# Antibody Fv variants against a Muribaculum intestinale acyltransferase

Target acyltransferase: MYKKYLFMKYAECGENLSIGQGANISIEKESSIKIGNNCDILGMLIAKCGSKITIGNYTTIRGNSVIGSAEGITIGNHVIISNNVHIYDNNNHPTPPMND

Starting Fv (heavy chain H: and light chain L:, each numbered sequentially; target residues carry no prefix): VH: DVQLQESGPSLVKPSQTLSLTCSVTGDLSGPNIQSWIRKFPGNRLEYMGFVLNDGDTSYNPSLKSRISITRDTSKNQYYLDLNSVTTEDTATYYCANRNLEYWGQGTLVTVSA VL: DIVLTQSPATLSVTPGNSVSLSCRASQSVSDDLHWYQQKSHESPRLLIKYADTLMSGIPSRFSGSGSGTDFTLSINSVETEDFGMYFCQQDKTLPLTFGGGTKLEIK

The two are predicted to dock like this:
């Protein structure tokens, strides 16, 4: 409950969202995160520096994975991101975030 | 934009269940946190609880399981049930959407013998 | 529960003057502090989210500042339409809580 509330408080979320207990979200002021319908999020989303993270419909982010953005990241529909995958959009700041 | 309207009885007797409906119209495509808030005489606001777009709920512990928030997605309606009311439950009741960005007009419910 | 203490309880001001309203939290709420205006016979209206982000359509004479436990709502050059109740609200910790309010009234 608290994790799903946290995601829905900070991000624009579609319907049928599943949030795992190990998931987390971090948004700096002026950044944004949008998650489509029928998504399953067990990893961490981090938006910094006014960036936007967009996740399409029917997309799964498996456990211990991190999507960290400082410029902007778009993940399409019907995407499965395996466990322990770390995706960053900048080459100067590999990651400030925590691992779960 | 989103519009919300509360409806229900304005008078409820002690020990009965207070039941209200929130009807929601407009742009329903964004995040859906549907909340109930009440304002007591004397301008004190109390957050009562919410229901998420998948039906999960969270309630203020001060209401001690007297509260139930439910929804009918086919009608875009959200319901508040507060059981075993006392005169201390007299308040104006509001529903709100999207992290308390949109509010209904509010409806005064008086609990009196 | 997080207690939000607003001061002063009542603030009398002549239109054209500027005012500041205080909200103090019993423990840190980071930036998860929001400000609402409620005029007589109206519903609350969200003015500022996350301490300092002005909502669309809200006049620029409104501004917010602070983080942690001490927050301020400022109104530069109060207009007659600004009189009413002002509430702070936190959503850092469940249950969500509101402050007791500050009444802004004409002097």
């Amino acid at each position: 409950m608290y994790k799903k509330y946290l995601f829905m408080k900070y991000a624009e979320c579609g319907e049928n969202l599943s949030i795992g207990q190990g998931a987390n979200i971090s948004i700096e002021k002026e950044s944004s995160i949008k998650i489509g319908n029928n998504c399953d999020i067990l990893g961490m989303l981090i938006a910094k520096c006014g960036s936007k993270i967009t996740i399409g419909n029917y997309t799964t982010i498996r456990g211990n994975s991190v999507i960290g953005s400082a410029e902007g990241i778009t993940i399409g529909n019907h995407v499965i991101i395996s466990n322990n995958v770390h995706i960053y959009d900048n080459n100067n700041h590999p990651t400030p975030p925590m691992n779960d | 934009d989103v519009q919300l309207q509360e409806s229900g009885p304005s008078l409820v007797k002690p020990s009965q269940t207070l039941s209200l409906t929130c009807s929601v119209t407009g742009d329903l495509s964004g995040p859906n946190i549907q909340s109930w808030i009440r304002k007591f005489p004397g301008n004190r606001l109390e957050y009562m609880g919410f229901v998420l777009n998948d039906g999960d709920t969270s309630y203020n512990p001060s209401l001690k399981s007297r509260i139930s928030i439910t929804r009918d997605t086919s009608k875009n309606q959200y319901y508040l049930d507060l059981n075993s009311v006392t005169t201390e439950d007299t308040a104006t009741y509001y529903c709100a959407n999207r992290n308390l960005e949109y509010w209904g007009q509010g409806t005064l419910v008086t609990v009196s013998a | 529960d997080i207690v939000l203490t607003q001061s002063p309880a009542t603030l009398s001001v002549t239109p054209g003057n500027s005012v500041s309203l205080s909200c103090r939290a019993s423990q840190s709420v980071s930036d998860d502090l929001h400000w609402y205006q409620q005029k007589s016979h109206e519903s609350p209206r969200l003015l500022i989210k996350y301490a300092d982000t002005l909502m669309s359509g809200i006049p620029s004479r409104f501004s917010g500042s602070g983080s942690g436990t001490d927050f301020t709502l400022s109104i530069n050059s109060v207009e007659t339409e600004d009189f009413g109740m002002y509430f702070c609200q936190q959503d850092k910790t469940l249950p969500l809580t509101f402050g007791g309010g500050t009444k802004l009234e004409i002097k």

All structures here are predicted, and the binding outcomes are computed from their interfaces rather than measured.

## Variant 1

With H:Asp54Val, H:Asp56Glu and L:Asp32Thr, predicted binding is reduced. In the template, both CDR-H2 aspartates form salt bridges with target Lys4, while L:Asp32 in CDR-L1 pairs with Lys9 and hydrogen-bonds to Tyr10. The variant has no reliable pose, but removing acids beside these lysines is a plausible cost. The starting design remains the template.

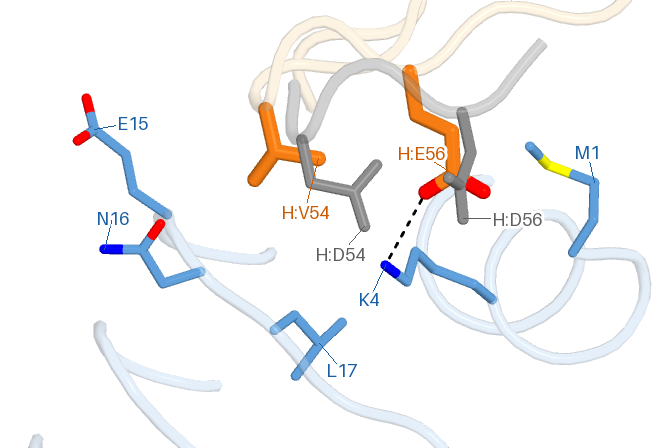
H:Asp54Val and H:Asp56Glu near target Met1 and Lys4, with old side chains gray, new ones orange and target residues blue. Throughout, dashed lines are the polar contacts of just the one model drawn; the discussion ignores those that don't recur across predictions.

## Variant 2

The combination of H:Ile33His, H:Asn99Gln and L:Lys92Leu is predicted to be beneficial. In CDR-L3, L:Leu92 gains a backbone hydrogen bond to target Tyr2, L:Leu94 now packs there too, and the backbone bond from L:Asp91 moves from Lys9 to Tyr5. These gains may outweigh the losses: H:His33 in CDR-H1 gives up the packing on Tyr5 and Met8, and H:Gln99 in CDR-H3 rests on Lys9 without bonding to its backbone. This variant becomes the template.

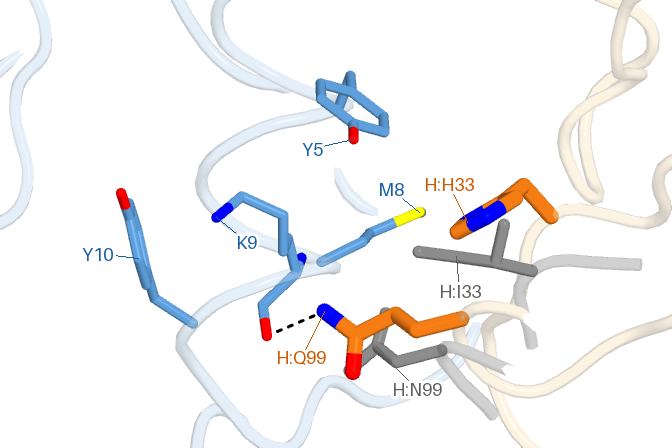
H:Asn99Gln and H:Ile33His beside target Tyr5, Met8, Lys9 and Tyr10.

## Variant 3

For H:Asn53Phe, H:Asp54Trp and L:Tyr50Phe, the predicted effect is strongly negative. The complex cannot be placed with confidence. Tryptophan cannot replace the salt bridge to target Lys4, and phenylalanine in CDR-L2 lacks the hydroxyl that probably bonds to the Lys9 backbone. H:Asn53 only grazes the target, so its part is unclear. The template stays.

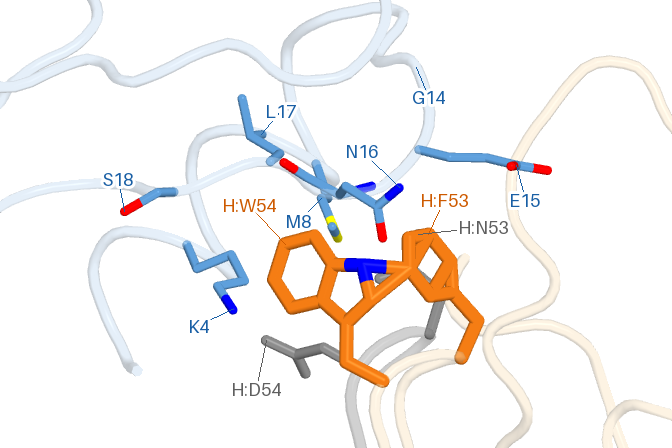
H:Asp54Trp and H:Asn53Phe, laid onto the template's pose, near target Lys4, Met8 and Gly14 to Ser18.

## Variant 4

H:Phe50Gly, H:Asp56Leu and L:Tyr50Val together are predicted to be highly deleterious. No dependable pose emerges. The substitutions remove the CDR-H2 ring lying on target Met1 and Tyr5, an acid paired with Lys4, and the ring against Tyr10. Small replacements probably leave those surfaces uncovered. None is kept.

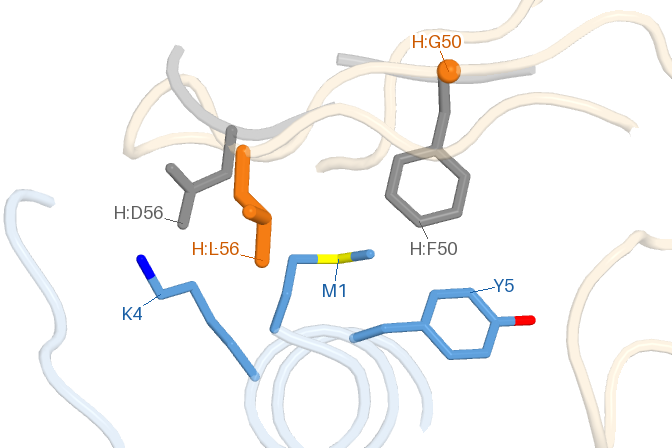
H:Asp56Leu and H:Phe50Gly, laid onto the template's pose, with target Met1, Lys4 and Tyr5.

## Variant 5

After H:Pro31Gln, H:Asn32Tyr and H:His33Ile, all in CDR-H1, predicted binding is improved. The restored isoleucine again packs on target Tyr5 and Met8. H:Gln31 loses proline's contacts, but H:Tyr32 takes them over, covering Met8 and Cys13 to Glu15 and hydrogen-bonding to the Cys13 backbone. Fuller coverage of the helix and adjoining loop may explain the gain. All three substitutions carry forward.

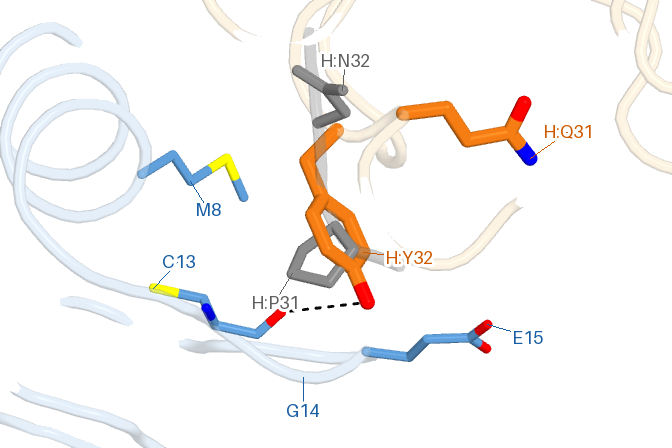
H:Asn32Tyr and H:Pro31Gln with target Met8, Cys13, Gly14 and Glu15.

## Variant 6

The predicted effect of H:Tyr32Glu, H:Phe50Asp and L:Leu92Phe is sharply negative. The variant's position on the target is uncertain. Acids replace rings that pack on target Met1, Tyr5 and Met8, where burying a charge is probably costly. Whether L:Phe92 preserves the backbone bond to Tyr2 is unknown. Variant 5 remains the template.

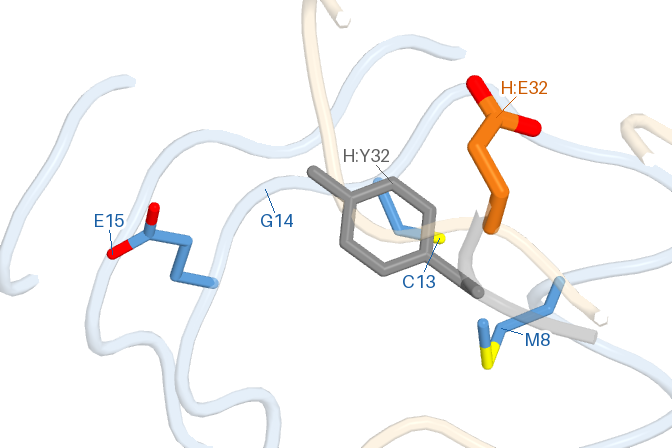
H:Tyr32Glu next to target Met8 and Cys13 to Glu15.

## Variant 7

With H:Tyr32Asn, L:Leu92Gly and L:Leu96Trp, predicted binding is greatly reduced. H:Asn32 bonds to the target backbone at Met8, Ala11 and Cys13, and L:Trp96 in CDR-L3 engages Tyr5 and Lys9. However, L:Gly92 loses the bond to Tyr2, H:Phe50 leaves Met1, and H:Leu52 leaves Met1 and Lys4. The new bonds seemingly cannot make up for a looser hold on the target's N-terminus. The template is retained.

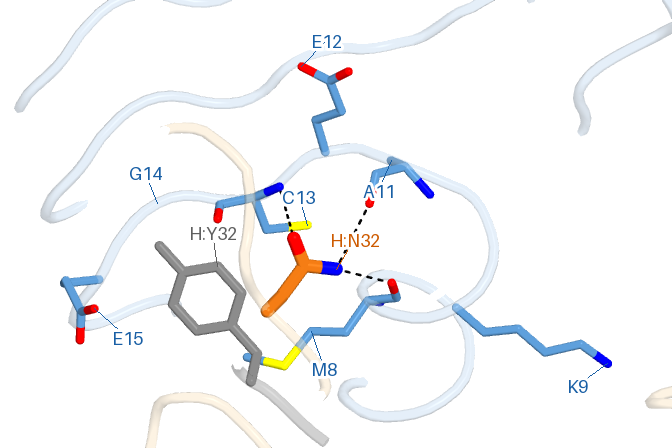
H:Tyr32Asn with target Met8, Lys9 and Ala11 to Glu15.

## Variant 8

Combining H:Asp54Asn with L:Asp31Ser and L:Asp32Gly is predicted to be strongly deleterious. No convincing complex forms. Asparagine keeps the shape of H:Asp54 but not the charge facing target Lys4, and glycine leaves no side chain for Lys9 or Tyr10. These seem likelier causes than the change at L:Asp31, which has no stable contact. Nothing carries forward.

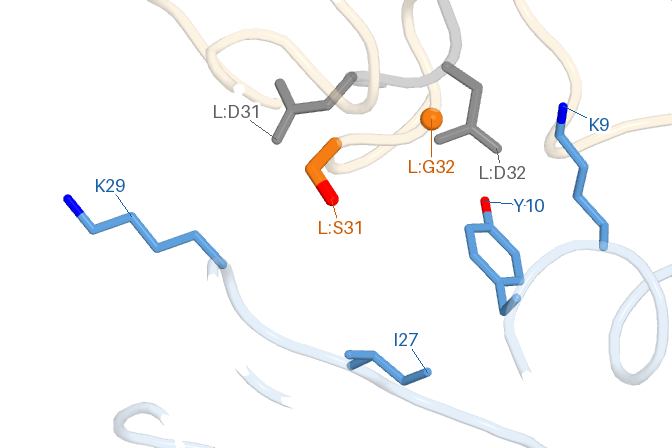
L:Asp32Gly and L:Asp31Ser near target Lys9, Tyr10, Ile27 and Lys29.

## Variant 9

H:Asp54Glu, H:Thr57Asp and L:Leu96Phe have a negative predicted effect. The longer H:Glu54 keeps the salt bridge to target Lys4 and reaches Asn16, L:Phe96 packs on Tyr5, and H:Asp57, like threonine, only brushes Met1. Meanwhile H:Tyr32 comes off Met8 and Cys13, and H:Leu52 off Met1, suggesting that local gains disturb the wider fit. The template is unchanged.

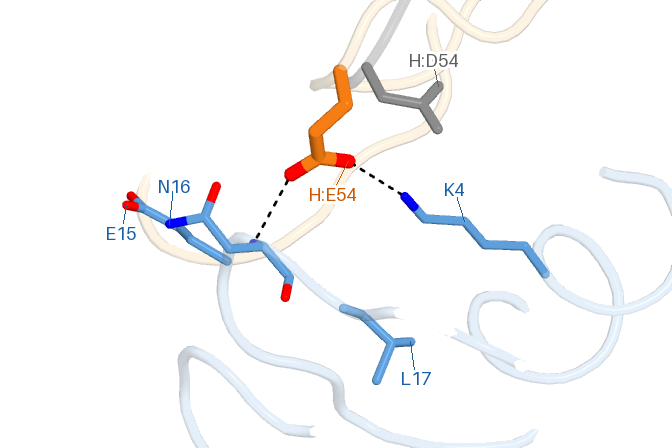
H:Asp54Glu with target Lys4, Glu15, Asn16 and Leu17.

## Variant 10

For H:Tyr32Phe, H:Glu101Lys and L:Asp32Asn, predicted binding is improved. H:Phe32 only skims target Met8, but H:Gln31 now packs on Glu15 and forms a backbone-to-backbone bond with Cys13. L:Asn32 trades the Lys9 salt bridge for a hydrogen bond and keeps its bond to Tyr10, while L:Tyr50 adds a bond to Lys9. Neutral polar partners thus appear adequate here. Neither residue at H:101 in CDR-H3 makes steady contact, so the contacts do not explain its role. This is the new template.

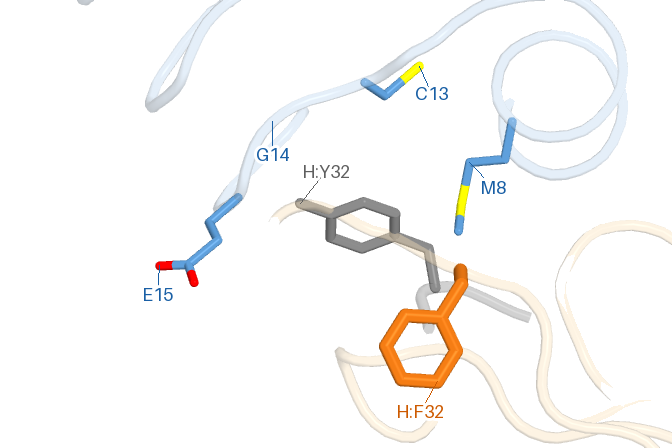
H:Tyr32Phe beside target Met8, Cys13, Gly14 and Glu15.

## Variant 11

The set H:Gly30Ser, H:Asp56Ser and L:Leu96Trp is predicted to be very deleterious. Its pose is unresolved. In the template, H:Gly30 in CDR-H1 lies close to target Cys13 and Gly14, H:Asp56 packs on Met1, and L:Leu96 on Tyr5. Tryptophan also appears in variant 7 and may be too bulky, though it is not tested alone. The set is dropped.

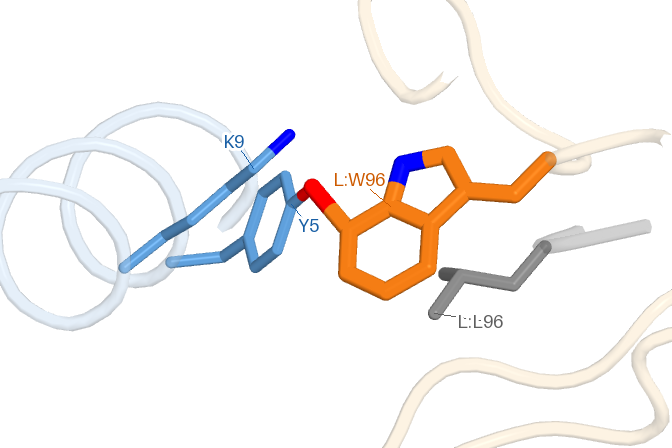
L:Leu96Trp with target Tyr5 and Lys9.

## Variant 12

With H:Leu52Gln, H:Asp54Trp and L:Tyr50Leu, the predicted effect is strongly negative. There is no trustworthy pose to inspect. Glutamine puts a polar group where CDR-H2 packs on target Lys4 and Met8, tryptophan removes the salt bridge, and the leucine side chain cannot hydrogen-bond to Lys9. Any of these could contribute. Variant 10 stays the template.

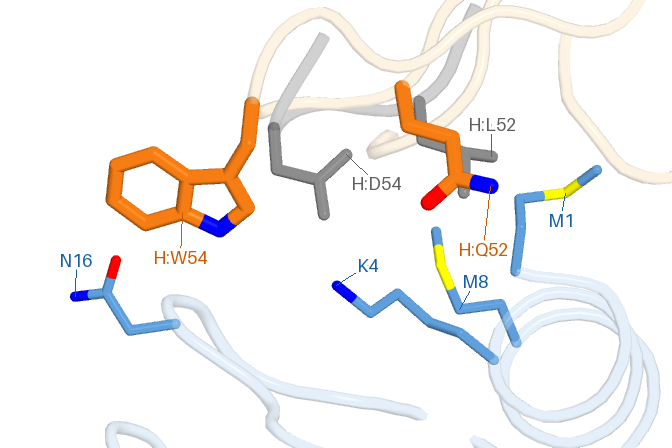
H:Leu52Gln and H:Asp54Trp, laid onto the template's pose, near target Met1, Lys4, Met8 and Asn16.

## Variant 13

H:Gly30Gln, L:Asp31Tyr and L:Leu94Pro leave predicted binding much reduced. L:Pro94 keeps target Tyr2 but loses Tyr5, while the new glutamine and tyrosine make only glancing contacts. H:Gln31 loses Cys13 and Glu15, and L:Asn32 its bond to Lys9. These losses probably exceed the gains of H:Phe32 on Met8 and L:Asp91 on Tyr2. The template stands.

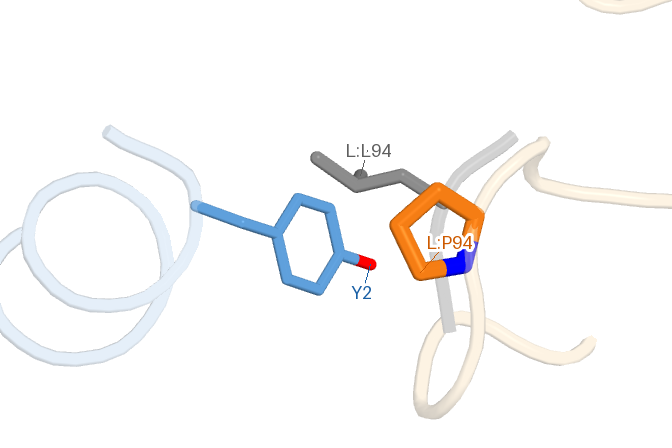
L:Leu94Pro at target Tyr2, with the template laid onto the variant's pose.

## Variant 14

Together, H:Ile33Phe, H:Leu52Val and L:Ala51Glu are predicted to be highly deleterious. The binder finds no well-defined placement. H:Ile33 and H:Leu52 both pack on target Met8, so enlarging one and shortening the other may spoil the fit despite preserving hydrophobicity. L:Ala51 in CDR-L2 has no lasting contact. These substitutions are not adopted.

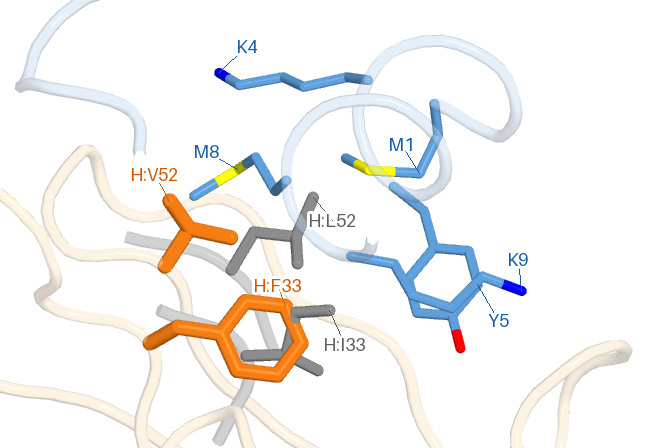
H:Ile33Phe and H:Leu52Val with target Met1, Lys4, Tyr5, Met8 and Lys9.

## Variant 15

For L:Asn32Arg, L:Leu92Val and L:Leu96Ile, predicted binding is sharply reduced. The binding mode is again uncertain. Arginine brings a long, positive side chain next to target Lys9, which probably repels it, and the β-branched residues may reshape CDR-L3 against Tyr2 and Tyr5. The template is kept.

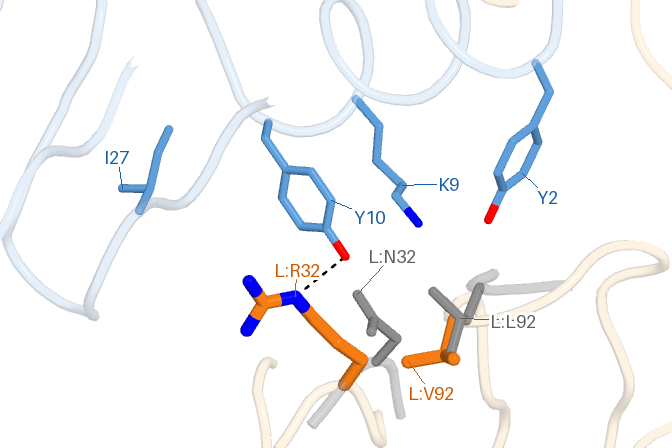
L:Asn32Arg and L:Leu92Val near target Tyr2, Lys9, Tyr10 and Ile27.

## What the predictions favor

Variant 10 is the best design overall, predicted to bind far better than the start, with moderate confidence in its interface. It carries H:Pro31Gln, H:Asn32Phe, H:Asn99Gln, H:Glu101Lys, L:Asp32Asn and L:Lys92Leu.

Final Fv: VH: DVQLQESGPSLVKPSQTLSLTCSVTGDLSGQFIQSWIRKFPGNRLEYMGFVLNDGDTSYNPSLKSRISITRDTSKNQYYLDLNSVTTEDTATYYCANRQLKYWGQGTLVTVSA VL: DIVLTQSPATLSVTPGNSVSLSCRASQSVSDNLHWYQQKSHESPRLLIKYADTLMSGIPSRFSGSGSGTDFTLSINSVETEDFGMYFCQQDLTLPLTFGGGTKLEIK

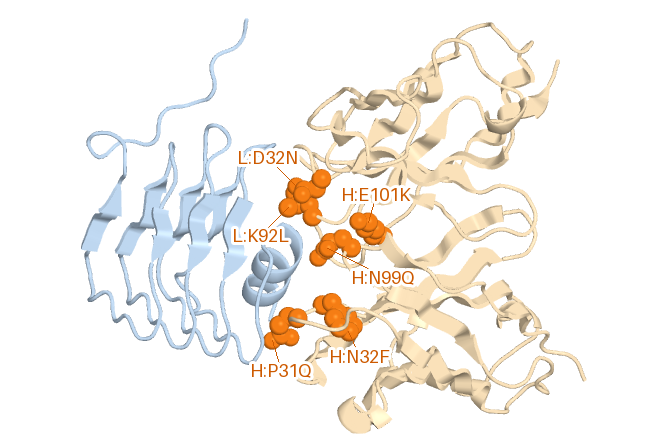
The final complex, with the target pale blue, the binder pale orange and side chains differing from the start as orange spheres.

Because every variant combines substitutions, preferences at single positions are inferences. The predictions favor close hydrophobic packing along the target's N-terminal helix: H:Phe50 on Met1 and Tyr5, H:Ile33 and H:Leu52 around Met8, and L:Leu94 and L:Leu96 on Tyr5. Backbone bonds from L:Leu92 to Tyr2 and H:Gln31 to Cys13 hold either end of this patch.

The target's lysines suit acidic or polar partners. H:Asp54 pairs with Lys4, L:Asp52 with Lys29 and L:Asp91 with Lys9. L:Asn32 and L:Tyr50 hydrogen-bond to Lys9 and contact Tyr10, while H:Gln99 packs on Lys9.

The predictions disfavor removing the rings at H:50 and L:50, replacing H:Asp54 or H:Asp56, putting acids on the hydrophobic patch, placing arginine beside Lys9, or adding bulk at L:96. Above all, they favor keeping the helix and adjoining loop engaged together over adding a local contact at their expense.